# Mutating a nanobody against YafO

The target was the bacterial mRNA interferase YafO.

Target sequence: MALTAEYSHVTWDSFFQPTFAVYPELESQLQAEFITYKSTGAPSNLLGRDAPFDFPPFAVDANVQHIHVNLHFQLTWSARQENYNRTSDHYLIYTEHMWDSGRFLLMGLITPAHERMPARDTRLLSYFSEVAEDFHAS

Starting nanobody, numbered sequentially rather than by an antibody scheme: QVQLQESGGGLVQAGGSLRLSCAASGTTSRIVIAGWYRQAPGKEREFVATITSGGRTNYADSVKGRFTISRDNAKNTVYLQMNSLKPEDTAVYYCAVALGPRGINAYWGQGTQVTVSS

This is the structural model for those sequences.
Amino acid sequence: MALTAEYSHVTWDSFFQPTFAVYPELESQLQAEFITYKSTGAPSNLLGRDAPFDFPPFAVDANVQHIHVNLHFQLTWSARQENYNRTSDHYLIYTEHMWDSGRFLLMGLITPAHERMPARDTRLLSYFSEVAEDFHAS
Amino acid sequence: QVQLQESGGGLVQAGGSLRLSCAASGTTSRIVIAGWYRQAPGKEREFVATITSGGRTNYADSVKGRFTISRDNAKNTVYLQMNSLKPEDTAVYYCAVALGPRGINAYWGQGTQVTVSS
């Protein structure tokens, strides 16, 4: 089964469109590189550390995950650098459908992540968890 | 091995009620999200209801107000209470469960027939 990655219509205006208005090529590039990365596991100059949120329990249950994105591509990531060590302050928030494997929903680009998604303020993560739950129900 | 045991289906007159059960056994993993789907002859499988580990529910418009999904975490069991049944509710009902963490193991039941006569 081919992998798919859809941008969430619910979150588009708030969490994608502002960035894509400034960088219009990024919309198709991010989607294509996401699918390639998930299909092959190969490191990317755009996509770095890929990790689930492991707290709080509602985000874990909703399978909310994030990938660090090299929006400025400067490049602190060398070709020799392990993917886990390719970090940034720009998160792509996503989930995979729980029973339709290979079907992904892209829920937002969050920048700067340390300000908007700090560990002590889970409100944005709670919102994305609800979006993910609605996706799992479809 | 994980097994889903669906029960509670059968023949009922319009206006009647049935309660479906779906029990997961053979695992210590908790149900993270569960749902009920149904398929009538010659039609695609359609969504009926879901429930998350936190108890948040969602329903298809065609069943909202008549059906209630619930869960018993101690028994690893999901229920569908079906009231005010109509002939168009006739279908094979399937449960689907995703087991934690993260729902990475998903399972479908074998289906239970619900037939509503007029």

All structures and binding outcomes here were computed, and only experiments could confirm them.

## Design 1: I33Y+S53R+A98F

I33Y+S53R+A98F scored below the starting nanobody, which remained the incumbent. Binder Ile33 in CDR1 and Ala98 in CDR3 had both rested against target Met98 and Trp99, while Ser53 in CDR2 hydrogen-bonded to target Asp61. All three replacements were larger and may have crowded these contacts, but the variant could not be placed reliably enough to tell.

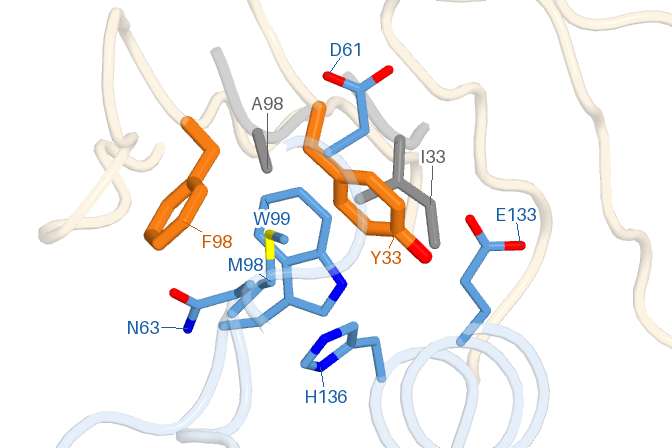
I33Y and A98F near target Met98, Trp99 and His136, with old side chains in gray, new ones in orange and target residues in blue. Here and below, any dashes link polar atoms that lie close in one sampled model; the discussion ignores those that don't recur across predictions.

## Design 2: R30P+I33T+R102Y

The calculation disfavored R30P+I33T+R102Y. In the incumbent's CDR1, Arg30 formed a salt bridge with target Asp61, and Ile33 covered target Met98 and Trp99. Arg102 in CDR3 touched target Pro52 and Val60 and hydrogen-bonded to the backbone of target Phe53. No dependable binding mode emerged. Losing two positive charges and some nonpolar surface could have contributed, though the effects were inseparable.

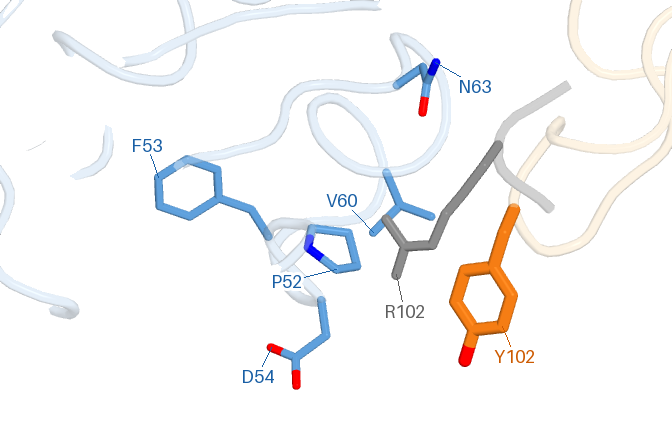
R102Y beside target Pro52, Phe53 and Val60.

## Design 3: T52R

T52R alone was predicted to destabilize the complex. Binder Thr52 in CDR2 had lain against target Glu133, so arginine might have been expected to pair with that carboxylate. Instead, the variant's position on the target was uncertain, suggesting that room mattered more here than complementary charge.

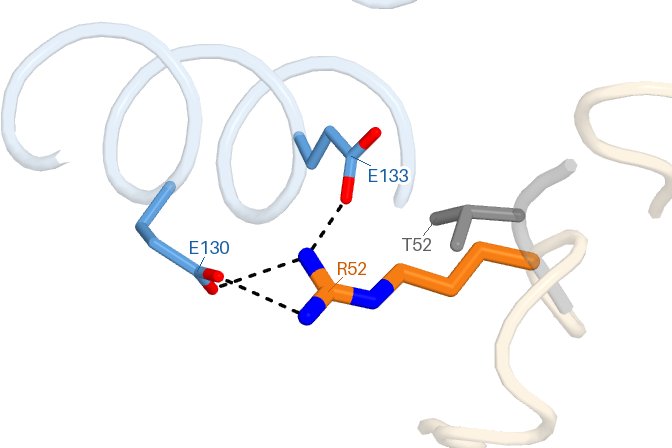
T52R with target Glu130 and Glu133.

## Design 4: R102H

R102H gave a predicted loss. Histidine is shorter than arginine and mostly neutral, so it may have been unable to reproduce this CDR3 residue's reach to target Pro52, Val60 and the Phe53 backbone, while still needing space for its ring. Without a trustworthy model of the complex, that remained an inference.

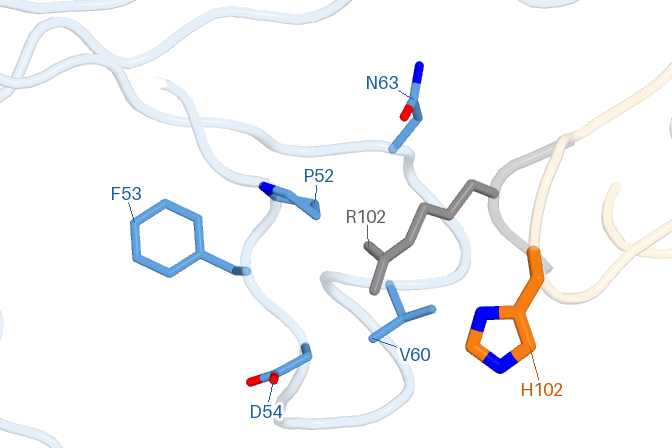
R102H, overlaid on the incumbent's pose, near target Pro52, Phe53 and Val60.

## Design 5: R30T+R102D+G103F

R30T+R102D+G103F scored below the incumbent. It removed the CDR1 arginine paired with target Asp61 and reversed the charge at binder position 102, near target Asp54. It also put a bulky ring on CDR3 Gly103, which had only grazed target Met98. Repulsion and reduced loop flexibility were both plausible causes, but the new contacts could not be established.

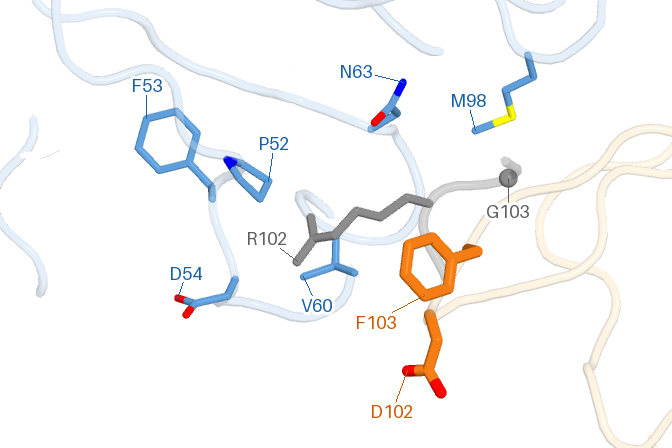
R102D and G103F, superimposed on the incumbent's pose, with target Phe53, Asp54, Val60 and Met98.

## Design 6: T52S+R102G+N105S

T52S+R102G+N105S produced a large predicted gain and became the incumbent. Binder Ser52 kept threonine's contact with target Glu133. In CDR3, Gly102 gave up the arginine's contacts, and position 105 had no persistent partner before or after.

The new contacts appeared in the framework: binder Tyr37 hydrogen-bonded to the backbone of target His136, and binder Phe47 settled against target Ala137 and Ser138. Meanwhile, binder Ala106 drew away from target Trp99. The smaller side chains may have let the nanobody seat better against the target's C-terminus, although no single mutation could be credited.

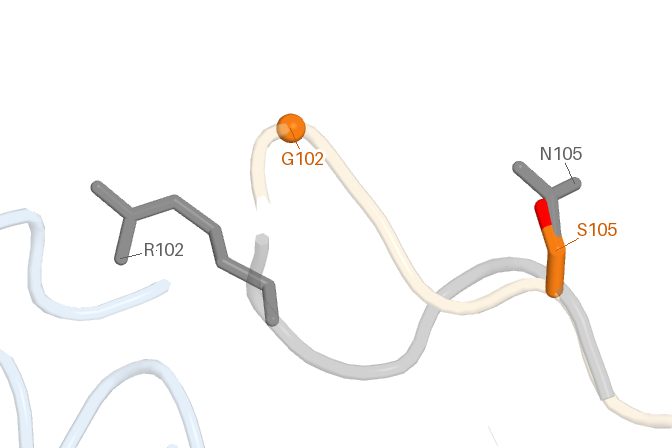
R102G and N105S, with the old binder laid onto the new pose and no target residue close enough to draw.

## Design 7: A34P+R56K+A96L

A34P+R56K+A96L was strongly disfavored. Arg56 in the incumbent's CDR2 formed salt bridges with target Glu133 and Asp134 and a hydrogen bond to the backbone of target Glu130, a network lysine might struggle to span. Binder Ala96 sat against target Trp99, with binder Ala34 at the fringe of that ring. Leucine could have crowded the site and proline could have distorted the strand, but the bound arrangement was unresolved.

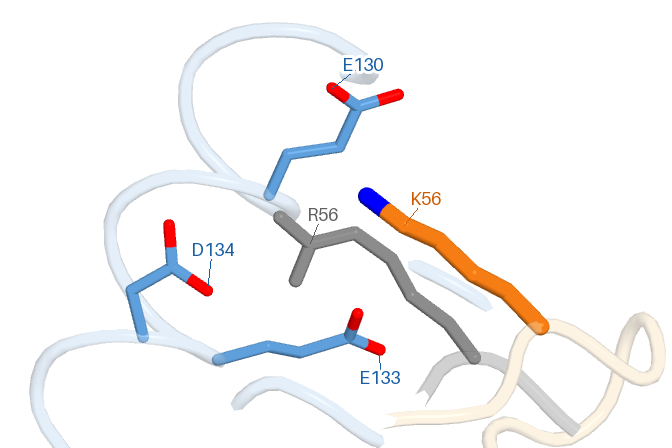
R56K among target Glu130, Glu133 and Asp134.

## Design 8: I33M

I33M was predicted to stabilize the complex greatly and was carried forward. Isoleucine at this CDR1 position had contacted target Met98 and Trp99. Methionine kept both and also reached target Glu133 and His136. As the only mutation, it accounted for the gain, probably because its flexible, unbranched chain filled space between the target's loop and its C-terminal helix.

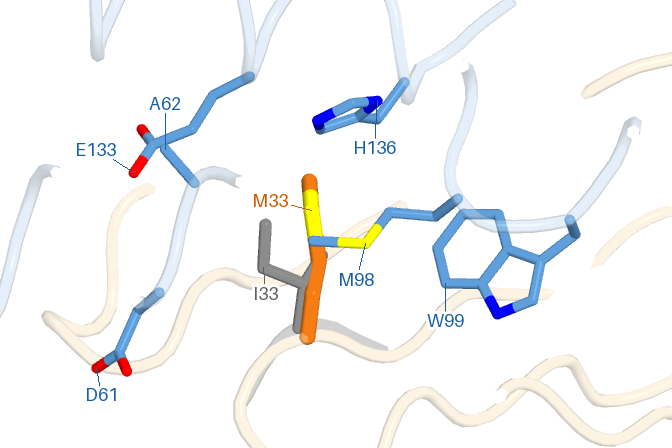
I33M amid target Met98, Trp99, Glu133 and His136.

## Design 9: R56K+N58S+V97G

A predicted loss followed R56K+N58S+V97G. In CDR2, Lys56 retained the salt bridge to target Asp134 but lost target Glu133 and Glu130. Binder Ser58 lacked asparagine's hydrogen bond to target Asp134 and hardly reached target Ala137. In CDR3, Gly97 no longer made valine's backbone hydrogen bond to target Trp99.

Binder Met33 and Ser52 also left target Glu133, and framework Tyr37 switched its hydrogen bond from target His136 to Trp99. Together, these changes suggested a looser hold on the acidic helix.

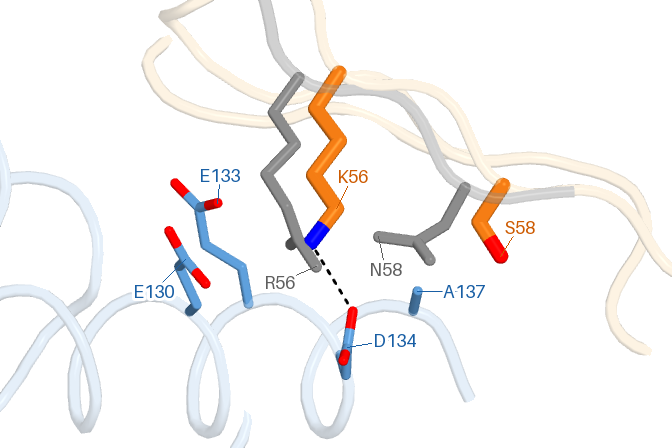
R56K and N58S facing target Glu130, Glu133, Asp134 and Ala137.

## Design 10: M33P+S52H+V97M

M33P+S52H+V97M scored far below the incumbent. Proline at binder position 33 was unlikely to match methionine's span from target Met98 to His136, and histidine added bulk where binder Ser52 met target Glu133. Binder Val97 had bonded to target Trp99 through its backbone, so any effect there was probably indirect. No credible complex was available to separate these possibilities.

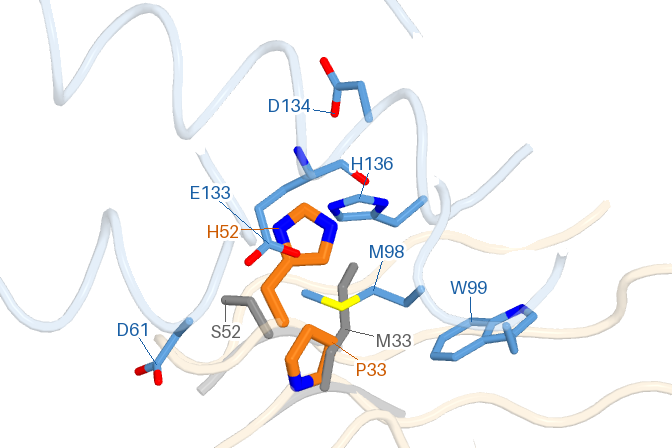
M33P and S52H near target Met98, Trp99, Glu133 and His136.

## Design 11: M33I+S52T+R56S

M33I+S52T+R56S brought a large predicted loss. Two mutations restored starting residues beside target Glu133, one of them undoing the favorable methionine of design 8. The third removed the CDR2 charge that had paired with target Glu133 and Asp134. The variant's placement was doubtful, but poorer packing and missing salt bridges offered a reasonable explanation.

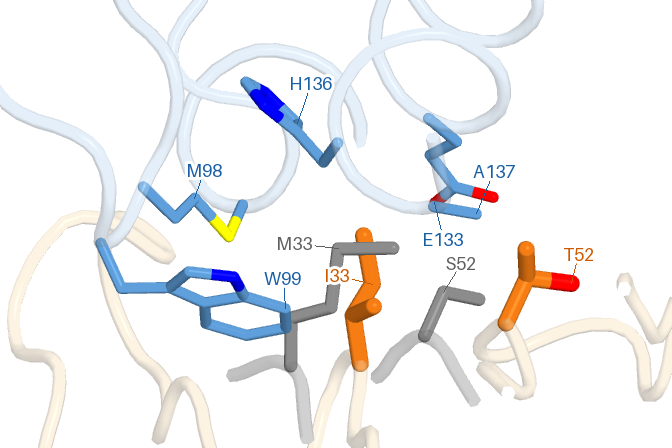
M33I and S52T with target Met98, Trp99, Glu133 and His136.

## Design 12: A106Y

The calculation strongly disfavored A106Y. Alanine at this CDR3 position had only brushed target Met98 and Trp99, whereas tyrosine packed against both. However, binder Ile104 lost its contacts with target Asn63 and Met98, and framework Tyr37 lost a hydrogen bond to the backbone of target Ser138. In this sequence, the ring appeared to gain its contacts at the expense of others.

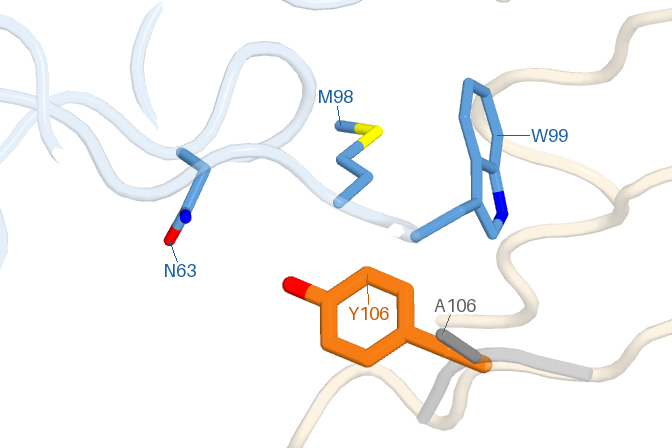
A106Y beside target Asn63, Met98 and Trp99.

## Design 13: S53T+A96P+Y107F

S53T+A96P+Y107F was predicted to destabilize the complex. Thr53 in CDR2 preserved serine's hydrogen bond and packing with target Asp61. In CDR3, Pro96 still touched target Trp99, and Phe107 lost only a marginal contact with it. Framework Tyr37 even gained a hydrogen bond to that tryptophan. The contacts did not explain the loss.

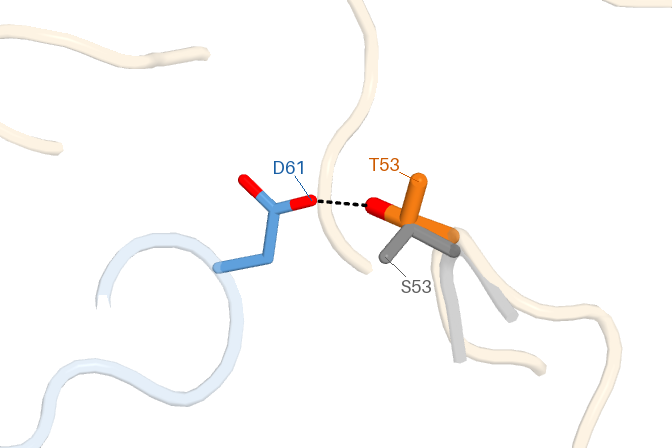
S53T next to target Asp61.

## Design 14: G103R+I104L+A106Y

G103R+I104L+A106Y scored above the incumbent and replaced it. Within CDR3, Arg103, like the glycine before it, made no lasting target contact. Binder Leu104 kept target Asn63 but exchanged target Met98 for Asp61. Binder Tyr106 went beyond alanine's light touch, packing against target Met98 and hydrogen-bonding to Asn63. The gain came despite binder Arg30 losing its salt bridge to target Asp61 and binder Met33 losing target Trp99.

Since A106Y alone had been strongly disfavored, its neighbors evidently mattered. Leucine may have made room for the ring, though its effect was not separated from that of G103R.

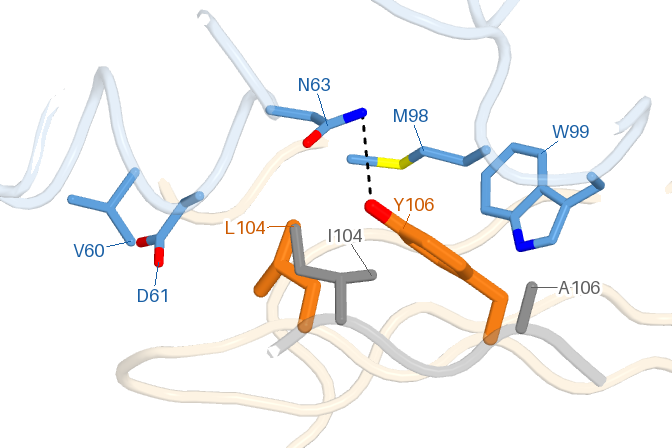
I104L and A106Y with target Asp61, Asn63 and Met98.

## Design 15: A98T+G102S+Y107W

A98T+G102S+Y107W resulted in a predicted loss. In CDR3, Thr98 kept alanine's contact with target Met98 and added a hydrogen bond to target Trp99, while positions 102 and 107 stayed peripheral. Binder Met33 and Tyr106 also gained contact with that tryptophan. However, binder Leu104 left target Asp61, and binder Tyr106 lost its hydrogen bond to target Asn63. More contact around the tryptophan apparently did not compensate.

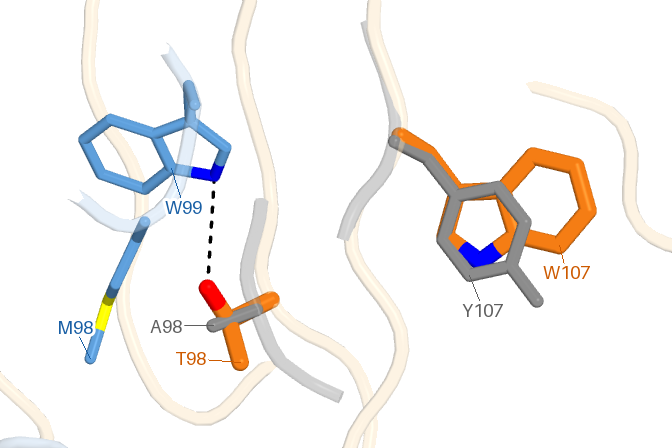
A98T and Y107W near target Met98 and Trp99.

## Design 16: A34P+S52N+L104I

A34P+S52N+L104I was predicted to destabilize the complex substantially. In the incumbent, Ala34 skimmed target Trp99, Ser52 met target Glu133, and Leu104 lay against target Asp61 and Asn63. The variant had no well-defined binding mode. Backbone strain from proline, crowding from asparagine and a poor fit of isoleucine beside binder Tyr106 were all possible.

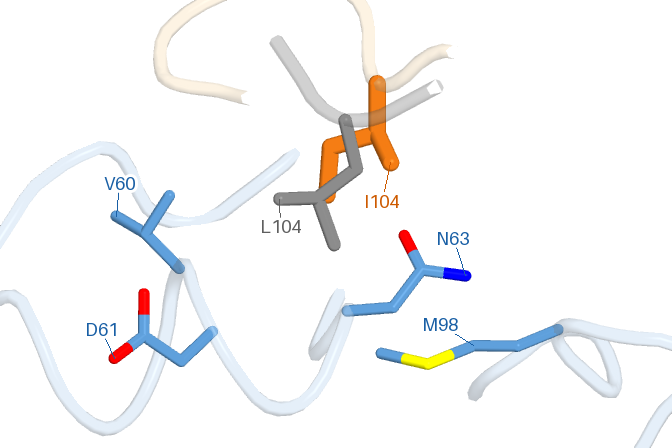
L104I among target Val60, Asp61, Asn63 and Met98.

## Design 17: S53N+N58Y+V97P

S53N+N58Y+V97P scored far below the incumbent. Each mutation altered a hydrogen-bonding binder residue: Ser53 had bonded to target Asp61, Asn58 to target Asp134, and the Val97 backbone to target Trp99. The larger CDR2 side chains may have spoiled that geometry, and proline may have bent the base of CDR3, but the modelled complex was too uncertain to show either.

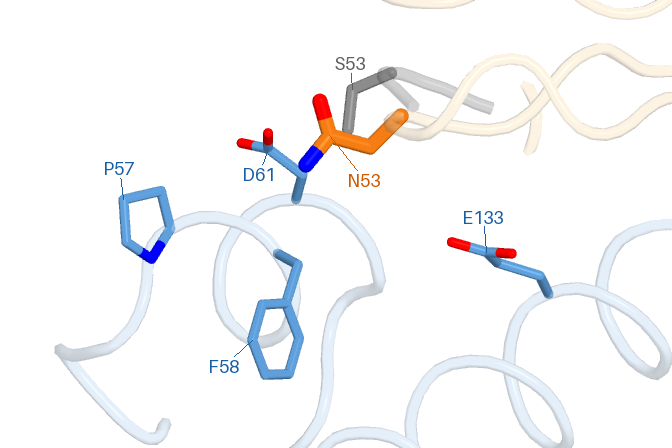
S53N, laid onto the incumbent's pose, near target Pro57, Phe58, Asp61 and Glu133.

## Design 18: T50Q+R56K+V97Y

T50Q+R56K+V97Y was heavily disfavored. Thr50 in CDR2 had packed against target Trp99 and Ala137. Glutamine hydrogen-bonded to target Trp99 and the Glu133 backbone and touched His136 and Ala137. Binder Lys56 kept the salt bridges but lost target Glu130, and binder Tyr97 lost the backbone hydrogen bond to target Trp99.

Elsewhere, binder Arg30 regained target Asp61, and binder Met33 and Ala98 regained target Trp99. Yet Met33 left target Glu133 and His136, and binder Ser52 also left that glutamate. The new polar contacts may have displaced more valuable packing against the helix.

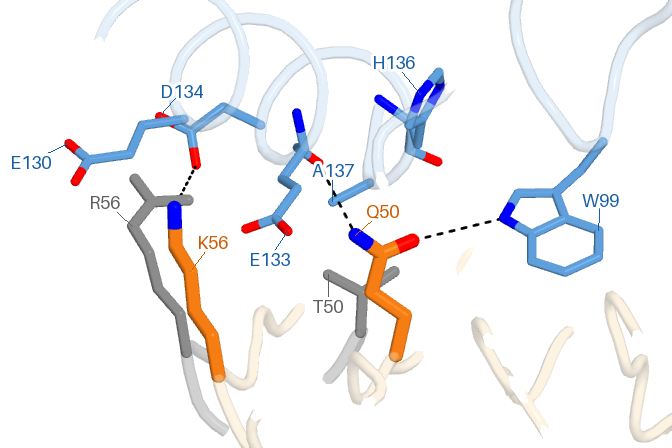
T50Q and R56K with target Trp99, Glu130, Glu133, Asp134 and Ala137.

## The final nanobody

Design 14 was the best overall and scored far above the start, with a confidently modelled interface. It carried I33M+T52S+R102G+G103R+I104L+N105S+A106Y.

Final sequence: QVQLQESGGGLVQAGGSLRLSCAASGTTSRIVMAGWYRQAPGKEREFVATISSGGRTNYADSVKGRFTISRDNAKNTVYLQMNSLKPEDTAVYYCAVALGPGRLSYYWGQGTQVTVSS

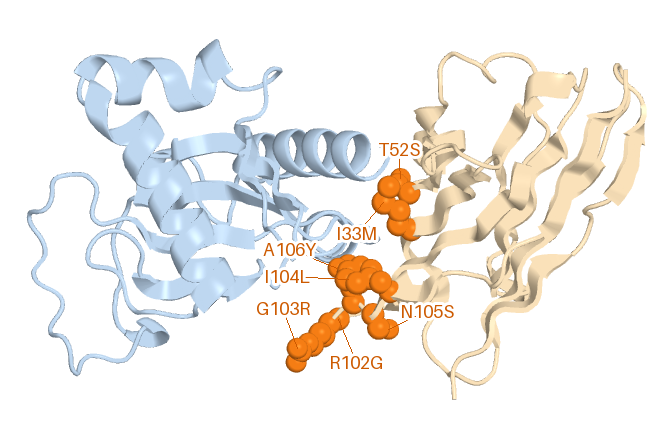
The final complex, with the target in pale blue, the binder in pale orange and side chains that differ from the start as orange spheres.

## What YafO wanted from a binder

The predictions favored a close, largely nonpolar fit around target Met98 and Trp99. Binder Tyr37, Thr50, Ala96 and Trp108 surrounded the tryptophan, the binder's Val97 backbone hydrogen-bonded to it, and binder Ala98 met the methionine. The clearest single gain was a flexible methionine at binder position 33, linking this patch to target Glu133 and His136.

Along the target's acidic helix, the favored binder had a small serine at 52, an arginine at 56 spanning target Glu130, Glu133 and Asp134, and a hydrogen-bonding asparagine at 58. Framework Phe47 covered the target's C-terminus. At target Asp61 and Asn63, it offered hydrogen bonds from Ser53 and Tyr106 and nonpolar packing from Val32 and Leu104.

The calculations argued against arginine at binder position 52, histidine in place of Arg102, and Tyr106 without the accompanying CDR3 changes. Every design that introduced proline or replaced binder Arg56 or Val97 was also disfavored, although those mutations were never tested alone. Added contacts were not favored when they cost packing against the target's helix or the CDR3 contacts with target Asn63.